Scientist: Which surface of the target does the binder cover? The target is a leucine-rich repeat protein from Brachyspira, possibly a single domain of it.

Target sequence: MTTIGDSAFGYCRKLTTITIPANVISIGDLVFSTCESLTSITFLSANPPSINGDNTFKGTILKTIYVPTGASAAYQSLKGKHGISADVVITEM

Starting minibinder, 93 residues: GIYIEFKYNFPLFRAVARYDEDDDSFEISIFDKNSGEEITSKLILDESDDAHESLAAIFSLYESSFPDEAKAELEEVKGFLEGALHEILKARQ

In silico complex, binder last:
Amino acid sequence: MTTIGDSAFGYCRKLTTITIPANVISIGDLVFSTCESLTSITFLSANPPSINGDNTFKGTILKTIYVPTGASAAYQSLKGKHGISADVVITEM
Amino acid sequence: GIYIEFKYNFPLFRAVARYDEDDDSFEISIFDKNSGEEITSKLILDESDDAHESLAAIFSLYESSFPDEAKAELEEVKGFLEGALHEILKARQ
């Protein structure tokens, strides 16, 4: 599967971290909406998935996005979009 | 901290569930022996009943992210991790 459907983790208030497998190429709207404990997410793909919603990360406390070595430039475009703070830190693994 | 660990070595995956009493956290790890990819997720358990819902959402993502030939074993992995969560919830009460 290459898509995480809309609202898949909506209201998972206890989720603090999650890894997104490398074969995920698309993430829908509201997927992590109100994951109010989510502080970090890891993307295993060097290429960011398309994020198809303005509110995918609405309500999170996301502070860090972990990405593969060499991928941080590609992921910079997520800052300040989709409910992600512009201040989020992109960290290479 | 004091922790409880459940670990099982499946033909295609190695699965681990851990409970850390110090932060009341439940963490799963699934290692894909074919790709070398490891995926992890962490939940804080607290007084809420929605840990099973969060785990179900995580499984839906991980189950959908792997090739069809791995899906039967991922169902066994799911059963193992759900059983571990059940035992941890019983033990921490």

Colleague: It covers an exposed strand edge and the neighboring loops. The binder's fourth strand pairs with the target's backbone along Lys14 to Thr19, while its first helix lies over a largely hydrophobic patch that includes Ile4, Phe9, Leu15 and Pro21. All structures and effects here come from computation, not experiment.

Scientist: What does the first step, Ser54Val in the binder's first helix, do?

Colleague: It underperforms the starting design in silico. Ser54 rests against the target's Cys12, but with valine the binder cannot be placed reliably. Losing the hydroxyl may matter, though there are no dependable new contacts to confirm that.

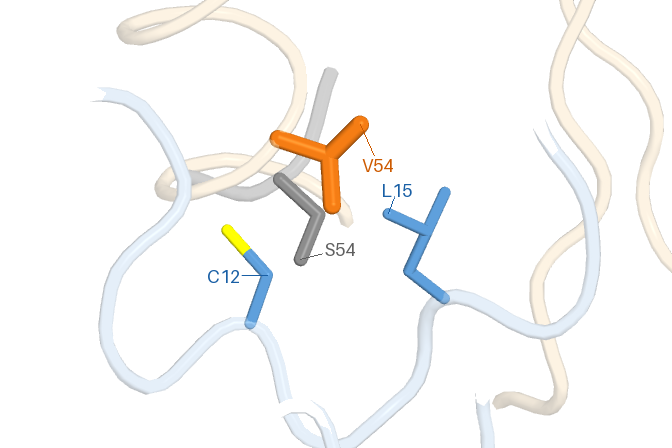
Ser54Val beside the target's Cys12 and Leu15, with the old side chain gray, the new one orange and target residues blue. Here and below, any dashes link polar atoms that lie close in one sampled model; the text follows the consensus of the predictions, so the two can differ.

Scientist: And Ile39Tyr, in the fourth strand?

Colleague: That is predicted to boost binding greatly, and it is carried forward. Isoleucine touches the target's Thr19, whereas tyrosine lies against Pro21 and Leu44. The longer aromatic side chain probably spans that hydrophobic surface better, outweighing a few contacts lost elsewhere.

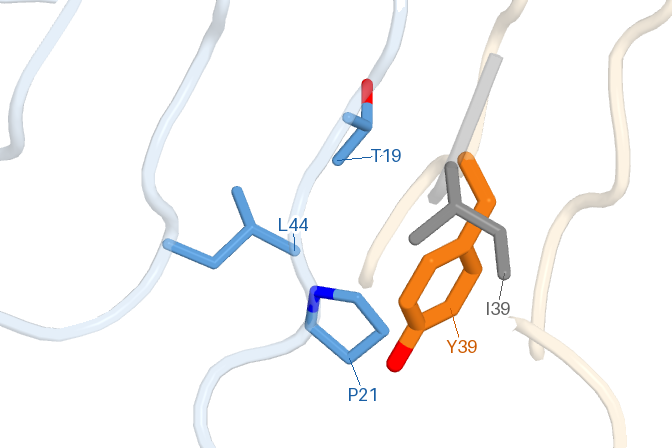
Ile39Tyr with the target's Thr19, Pro21 and Leu44.

Scientist: What about Ile44Lys, farther along that strand?

Colleague: It scores below the best design so far. Both residues pair with the backbone of the target's Lys14 and touch Thr16, so the contacts leave the drop unexplained. Possibly a positive charge is unwelcome near Lys14.

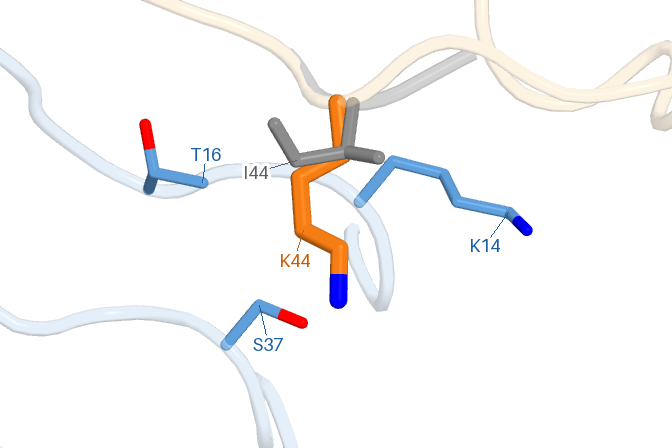
Ile44Lys with the target's Lys14, Thr16 and Ser37.

Scientist: How does Ser41Thr fare in the same strand?

Colleague: The design is much less likely to bind, by the model. Serine only grazes the target's Thr17, Ile18 and Thr19, and threonine gains no firm contact, while the binder's Ile58 loses the target's Leu15. The extra methyl may crowd a tight spot.

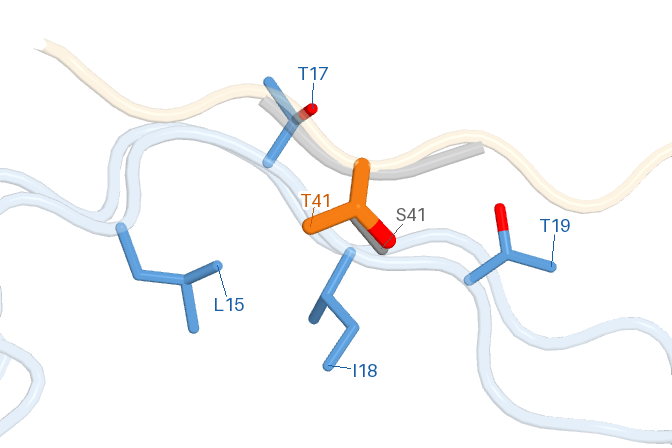
Ser41Thr with the target's Leu15, Thr17, Ile18 and Thr19.

Scientist: What happens with Ala57Trp in the first helix?

Colleague: It is computed to be unfavorable. Alanine sits against the target's Phe9. Tryptophan reaches Ala8 and Phe32 instead, and the binder's Leu61 loses Phe9 too. The bulky ring seems to gain its new contacts at the expense of a close helix fit.

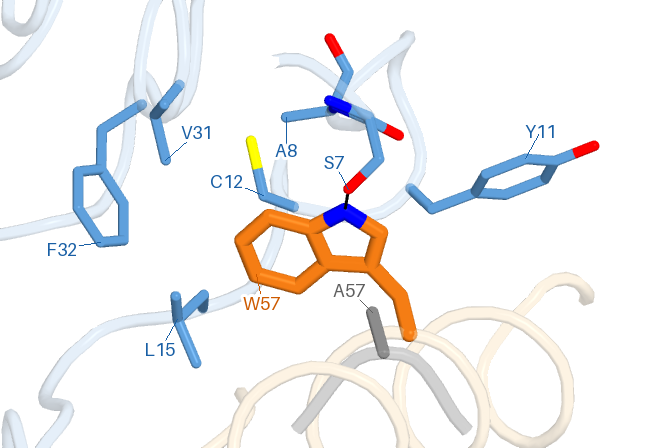
Ala57Trp amid target residues including Ala8, Tyr11, Cys12 and Phe32.

Scientist: And Ser48Ile, in the loop after the fourth strand?

Colleague: That is predicted to diminish binding sharply. Serine nestles against the target's Lys14, which isoleucine hardly reaches. A small polar residue probably suits this loop and its charged neighbor better than a branched hydrophobic one.

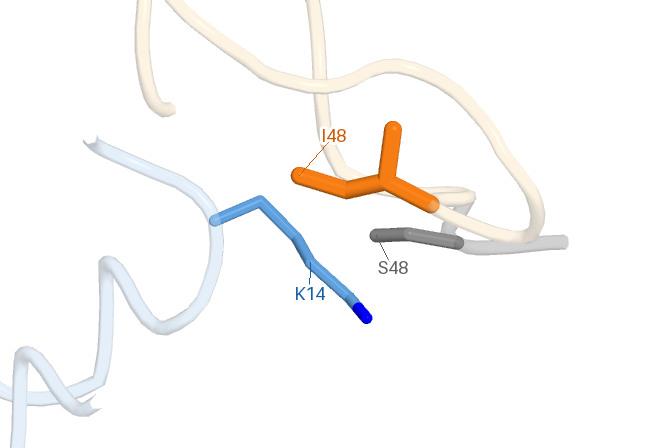
Ser48Ile with the target's Lys14.

Scientist: What if Glu38Leu in the strand comes with Ile58Met and Leu61Ile in the helix?

Colleague: Together they score far below the best design so far. Beforehand, Glu38 is peripheral, Ile58 touches the target's Leu15, and Leu61 covers Ile4, Phe9, Ile18 and Pro21. Afterward, no trustworthy binding arrangement emerges. Disturbed hydrophobic packing is plausible, but no single substitution can be blamed.

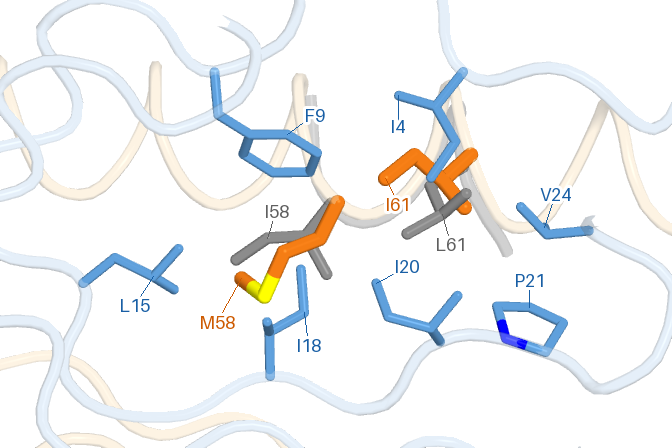
Leu61Ile and Ile58Met amid target residues including Ile4, Phe9, Leu15, Ile18 and Pro21.

Scientist: How about Tyr62Thr, also in that helix?

Colleague: It underperforms badly in silico. Tyrosine hydrogen-bonds to the backbone of the target's Thr19 and leans on Thr19 and Pro21. Threonine keeps no stable contact, presumably because it is too short to present its hydroxyl or cover the proline.

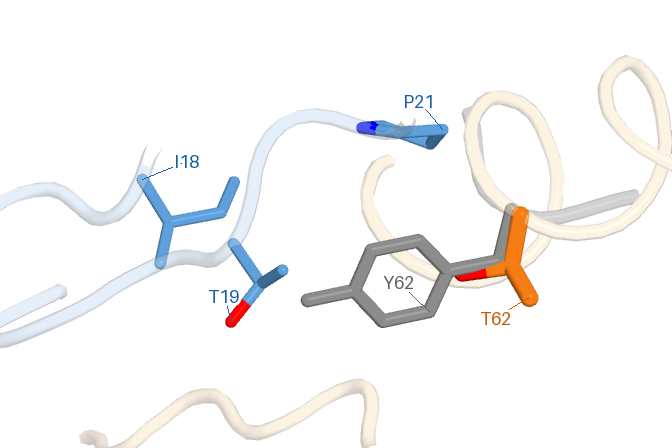
Tyr62Thr with the target's Ile18, Thr19 and Pro21.

Scientist: What does Leu43Met do in the fourth strand?

Colleague: It makes the design more likely to bind, by the model, and joins Tyr39 in the best design so far. Both side chains touch the target's Leu15. Elsewhere, the binder's Asp50 gains Lys14 and Ser54 gains Cys12, while some other helix contacts fade. Flexible methionine may let the interface settle differently, though the contacts give no clear cause.

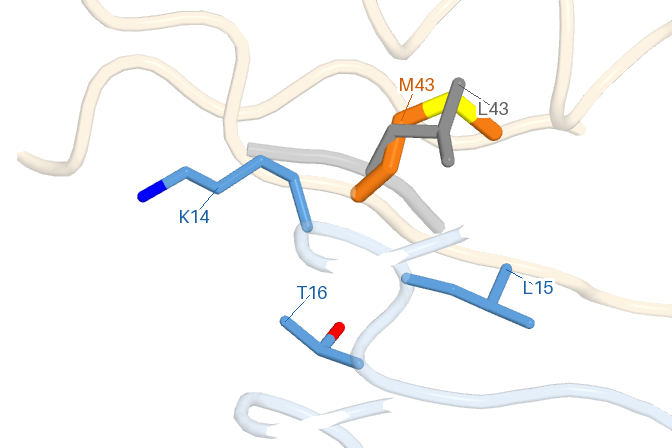
Leu43Met with the target's Lys14, Leu15 and Thr16.

Scientist: And Glu37Thr, near that strand's beginning?

Colleague: It scores about level, so glutamate stays. Glutamate rests on the target's Leu44 and threonine merely brushes it, suggesting that this contact contributes little.

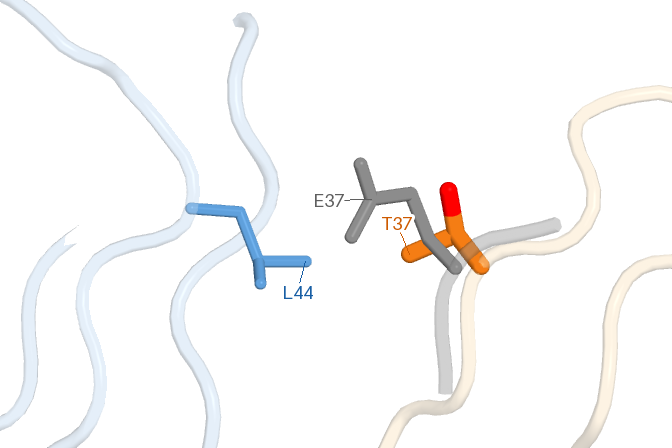
Glu37Thr with the target's Leu44.

Scientist: What about Tyr62Trp in the helix?

Colleague: Predicted binding is essentially unchanged, and tyrosine stays. Tryptophan likewise hydrogen-bonds to the backbone of the target's Thr19 and covers Pro21, with mixed gains and losses elsewhere. Either large ring, each carrying a hydrogen-bond donor, apparently serves.

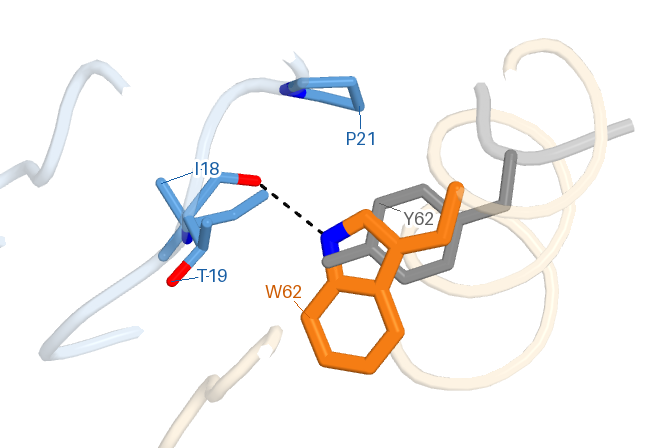
Tyr62Trp with the target's Ile18, Thr19 and Pro21.

Scientist: How does Ser65Gly fare, later in the helix?

Colleague: It is computed to be strongly unfavorable. Serine touches the target's Pro21, and its backbone hydrogen-bonds to Asn23. With glycine, the binder's position becomes uncertain. Removing the side chain may both sacrifice packing and loosen the helix.

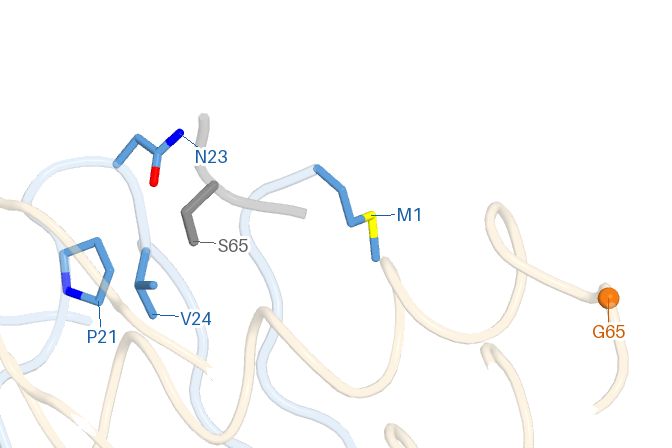
Ser65Gly, with the variant laid onto the earlier design's pose, near the target's Met1, Pro21, Asn23 and Val24.

Scientist: What comes of combining Ser41Ala, Ser54Thr and Tyr62Trp?

Colleague: The combination outperforms the best design so far in silico, and all three are kept. Ala41 fits against the target's Ile18, which serine only skims. Thr54 retains Cys12 and adds Leu15, while Trp62 preserves tyrosine's contacts. The binder's Ile58 regains Leu15, and Met43 shifts from Leu15 to Lys14. Tryptophan alone is neutral, so the other two may contribute, but their shares cannot be separated. Threonine is valine's size, hinting that the earlier trouble at position 54 concerns polarity more than bulk.

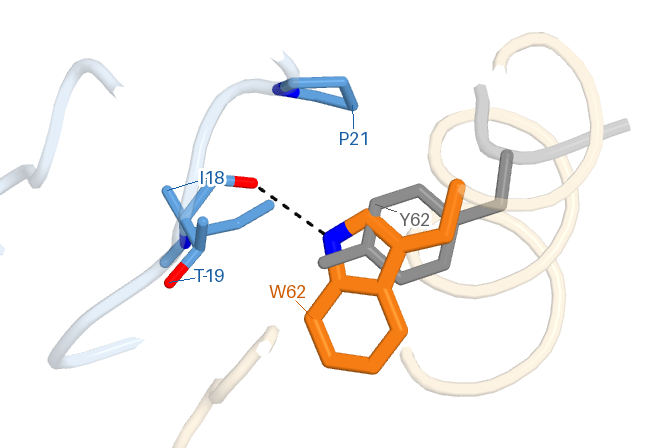
Tyr62Trp with the target's Ile18, Thr19 and Pro21.

Scientist: And Thr40Pro in the strand, with Asp50Thr in the loop and Ser64Lys in the helix?

Colleague: That set is predicted to diminish binding. Pro40 retains backbone bonding to the target's Thr19 but lacks threonine's side-chain hydrogen bond. Thr50 loses aspartate's faint contacts with Tyr11 and Lys14, while Lys64 keeps the backbone bond to Asn23 and adds Thr2. Proline generally suits strands poorly, but this step cannot isolate its effect.

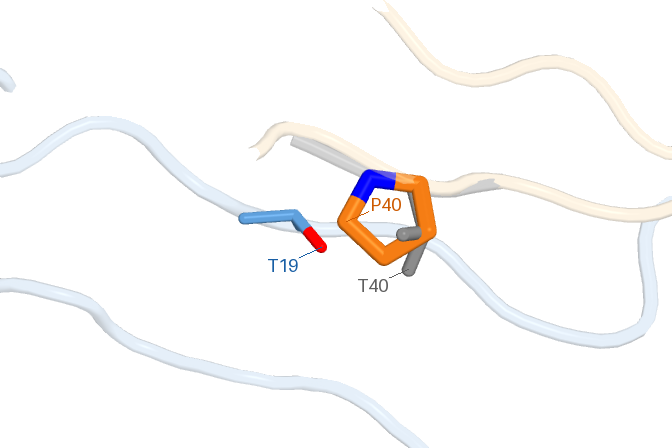
Thr40Pro with the target's Thr19.

Scientist: What does Glu47Leu do in the loop?

Colleague: It leaves the design less likely to bind, by the model. Neither residue contacts the target consistently, but the binder's Ser48 loses Lys14. The cost may be indirect, through loop shape or the removal of a negative charge near that lysine.

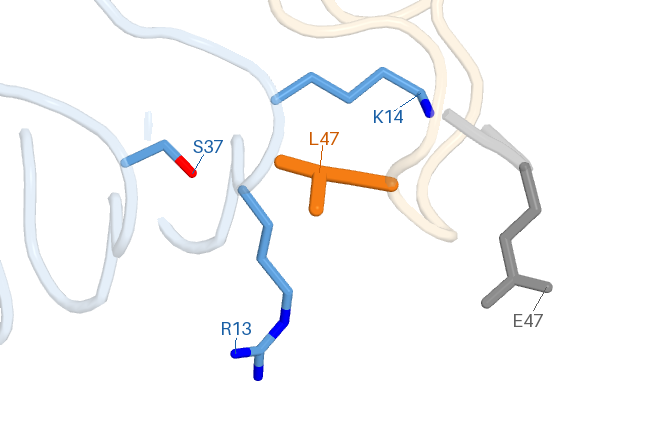
Glu47Leu, with the old binder laid onto the new pose, near the target's Arg13, Lys14 and Ser37.

Scientist: How about Ser64Ala in the first helix?

Colleague: It makes little difference in silico and is not adopted. Serine's backbone hydrogen-bonds to the target's Asn23, whereas alanine only just touches it, so that bond appears dispensable.

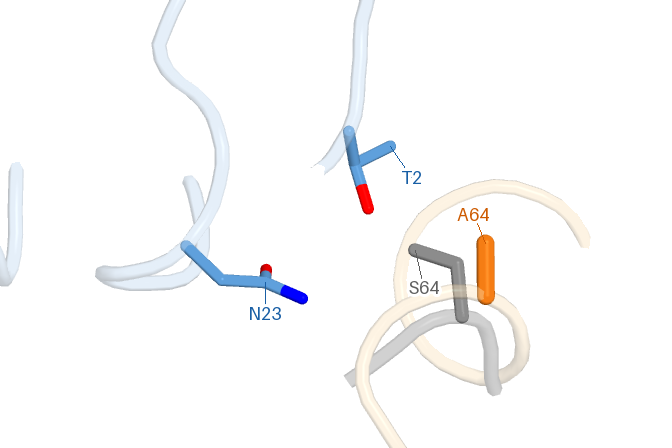
Ser64Ala with the target's Thr2 and Asn23.

Scientist: And Glu87Arg, in the second helix?

Colleague: It scores about the same, so glutamate remains. Neither side chain engages the target, which probably explains why reversing the charge matters little, although the binder's Met43 loses its contact with Lys14.

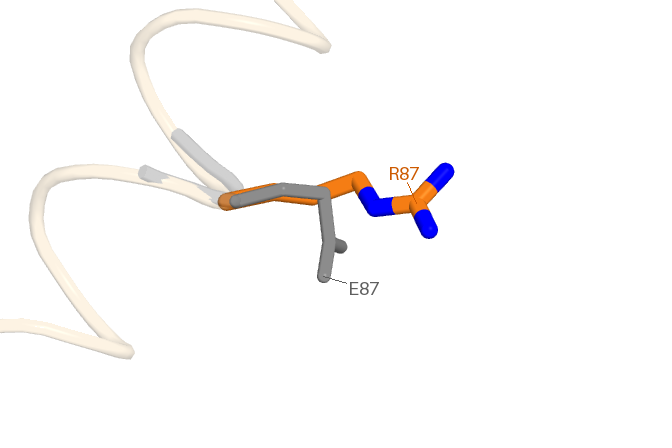
Glu87Arg, with no target residue close enough to be drawn.

Scientist: Which design is best overall?

Colleague: The one carrying Ile39Tyr, Ser41Ala, Leu43Met, Ser54Thr and Tyr62Trp. It scores far above the start, with a confidently predicted interface.

Final sequence: GIYIEFKYNFPLFRAVARYDEDDDSFEISIFDKNSGEEYTAKMILDESDDAHETLAAIFSLWESSFPDEAKAELEEVKGFLEGALHEILKARQ

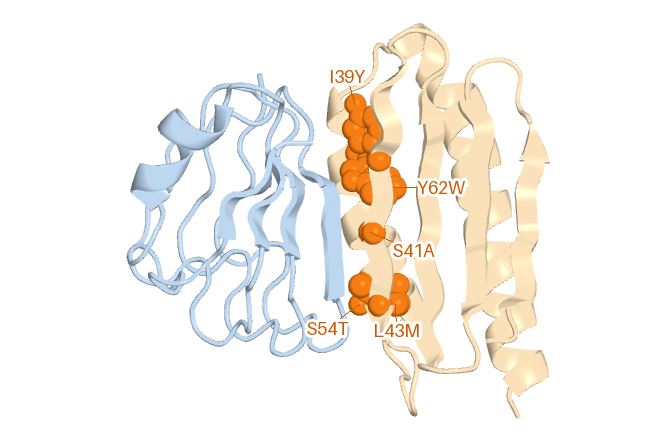
The whole final complex, with the target pale blue, the binder pale orange and side chains that differ from the start as orange spheres.

Scientist: So what does this target want from a binder?

Colleague: The predictions favor a strand whose positions 40, 42 and 44 pair with the target's edge from Lys14 to Thr19. Along it, they favor an aromatic residue at 39 against the target's Pro21 and Leu44, a small one at 41, and methionine at 43. The following loop does best polar, with Asp46 forming a salt bridge to the target's Lys14, Ser48 beside that lysine and Glu47 retained.

In the helix, they favor a small hydroxyl-bearing residue at 54, alanine at 57 against the target's Phe9, and Ile58 and Leu61 kept over the hydrophobic patch. Position 62 wants tyrosine or tryptophan to cover Pro21 and bond to Thr19's backbone, with serine at 65 near Asn23. The predictions argue against added bulk at 41 or 57, lysine at 44, hydrophobic replacements at 47, 48 or 54, a short side chain at 62 and glycine at 65.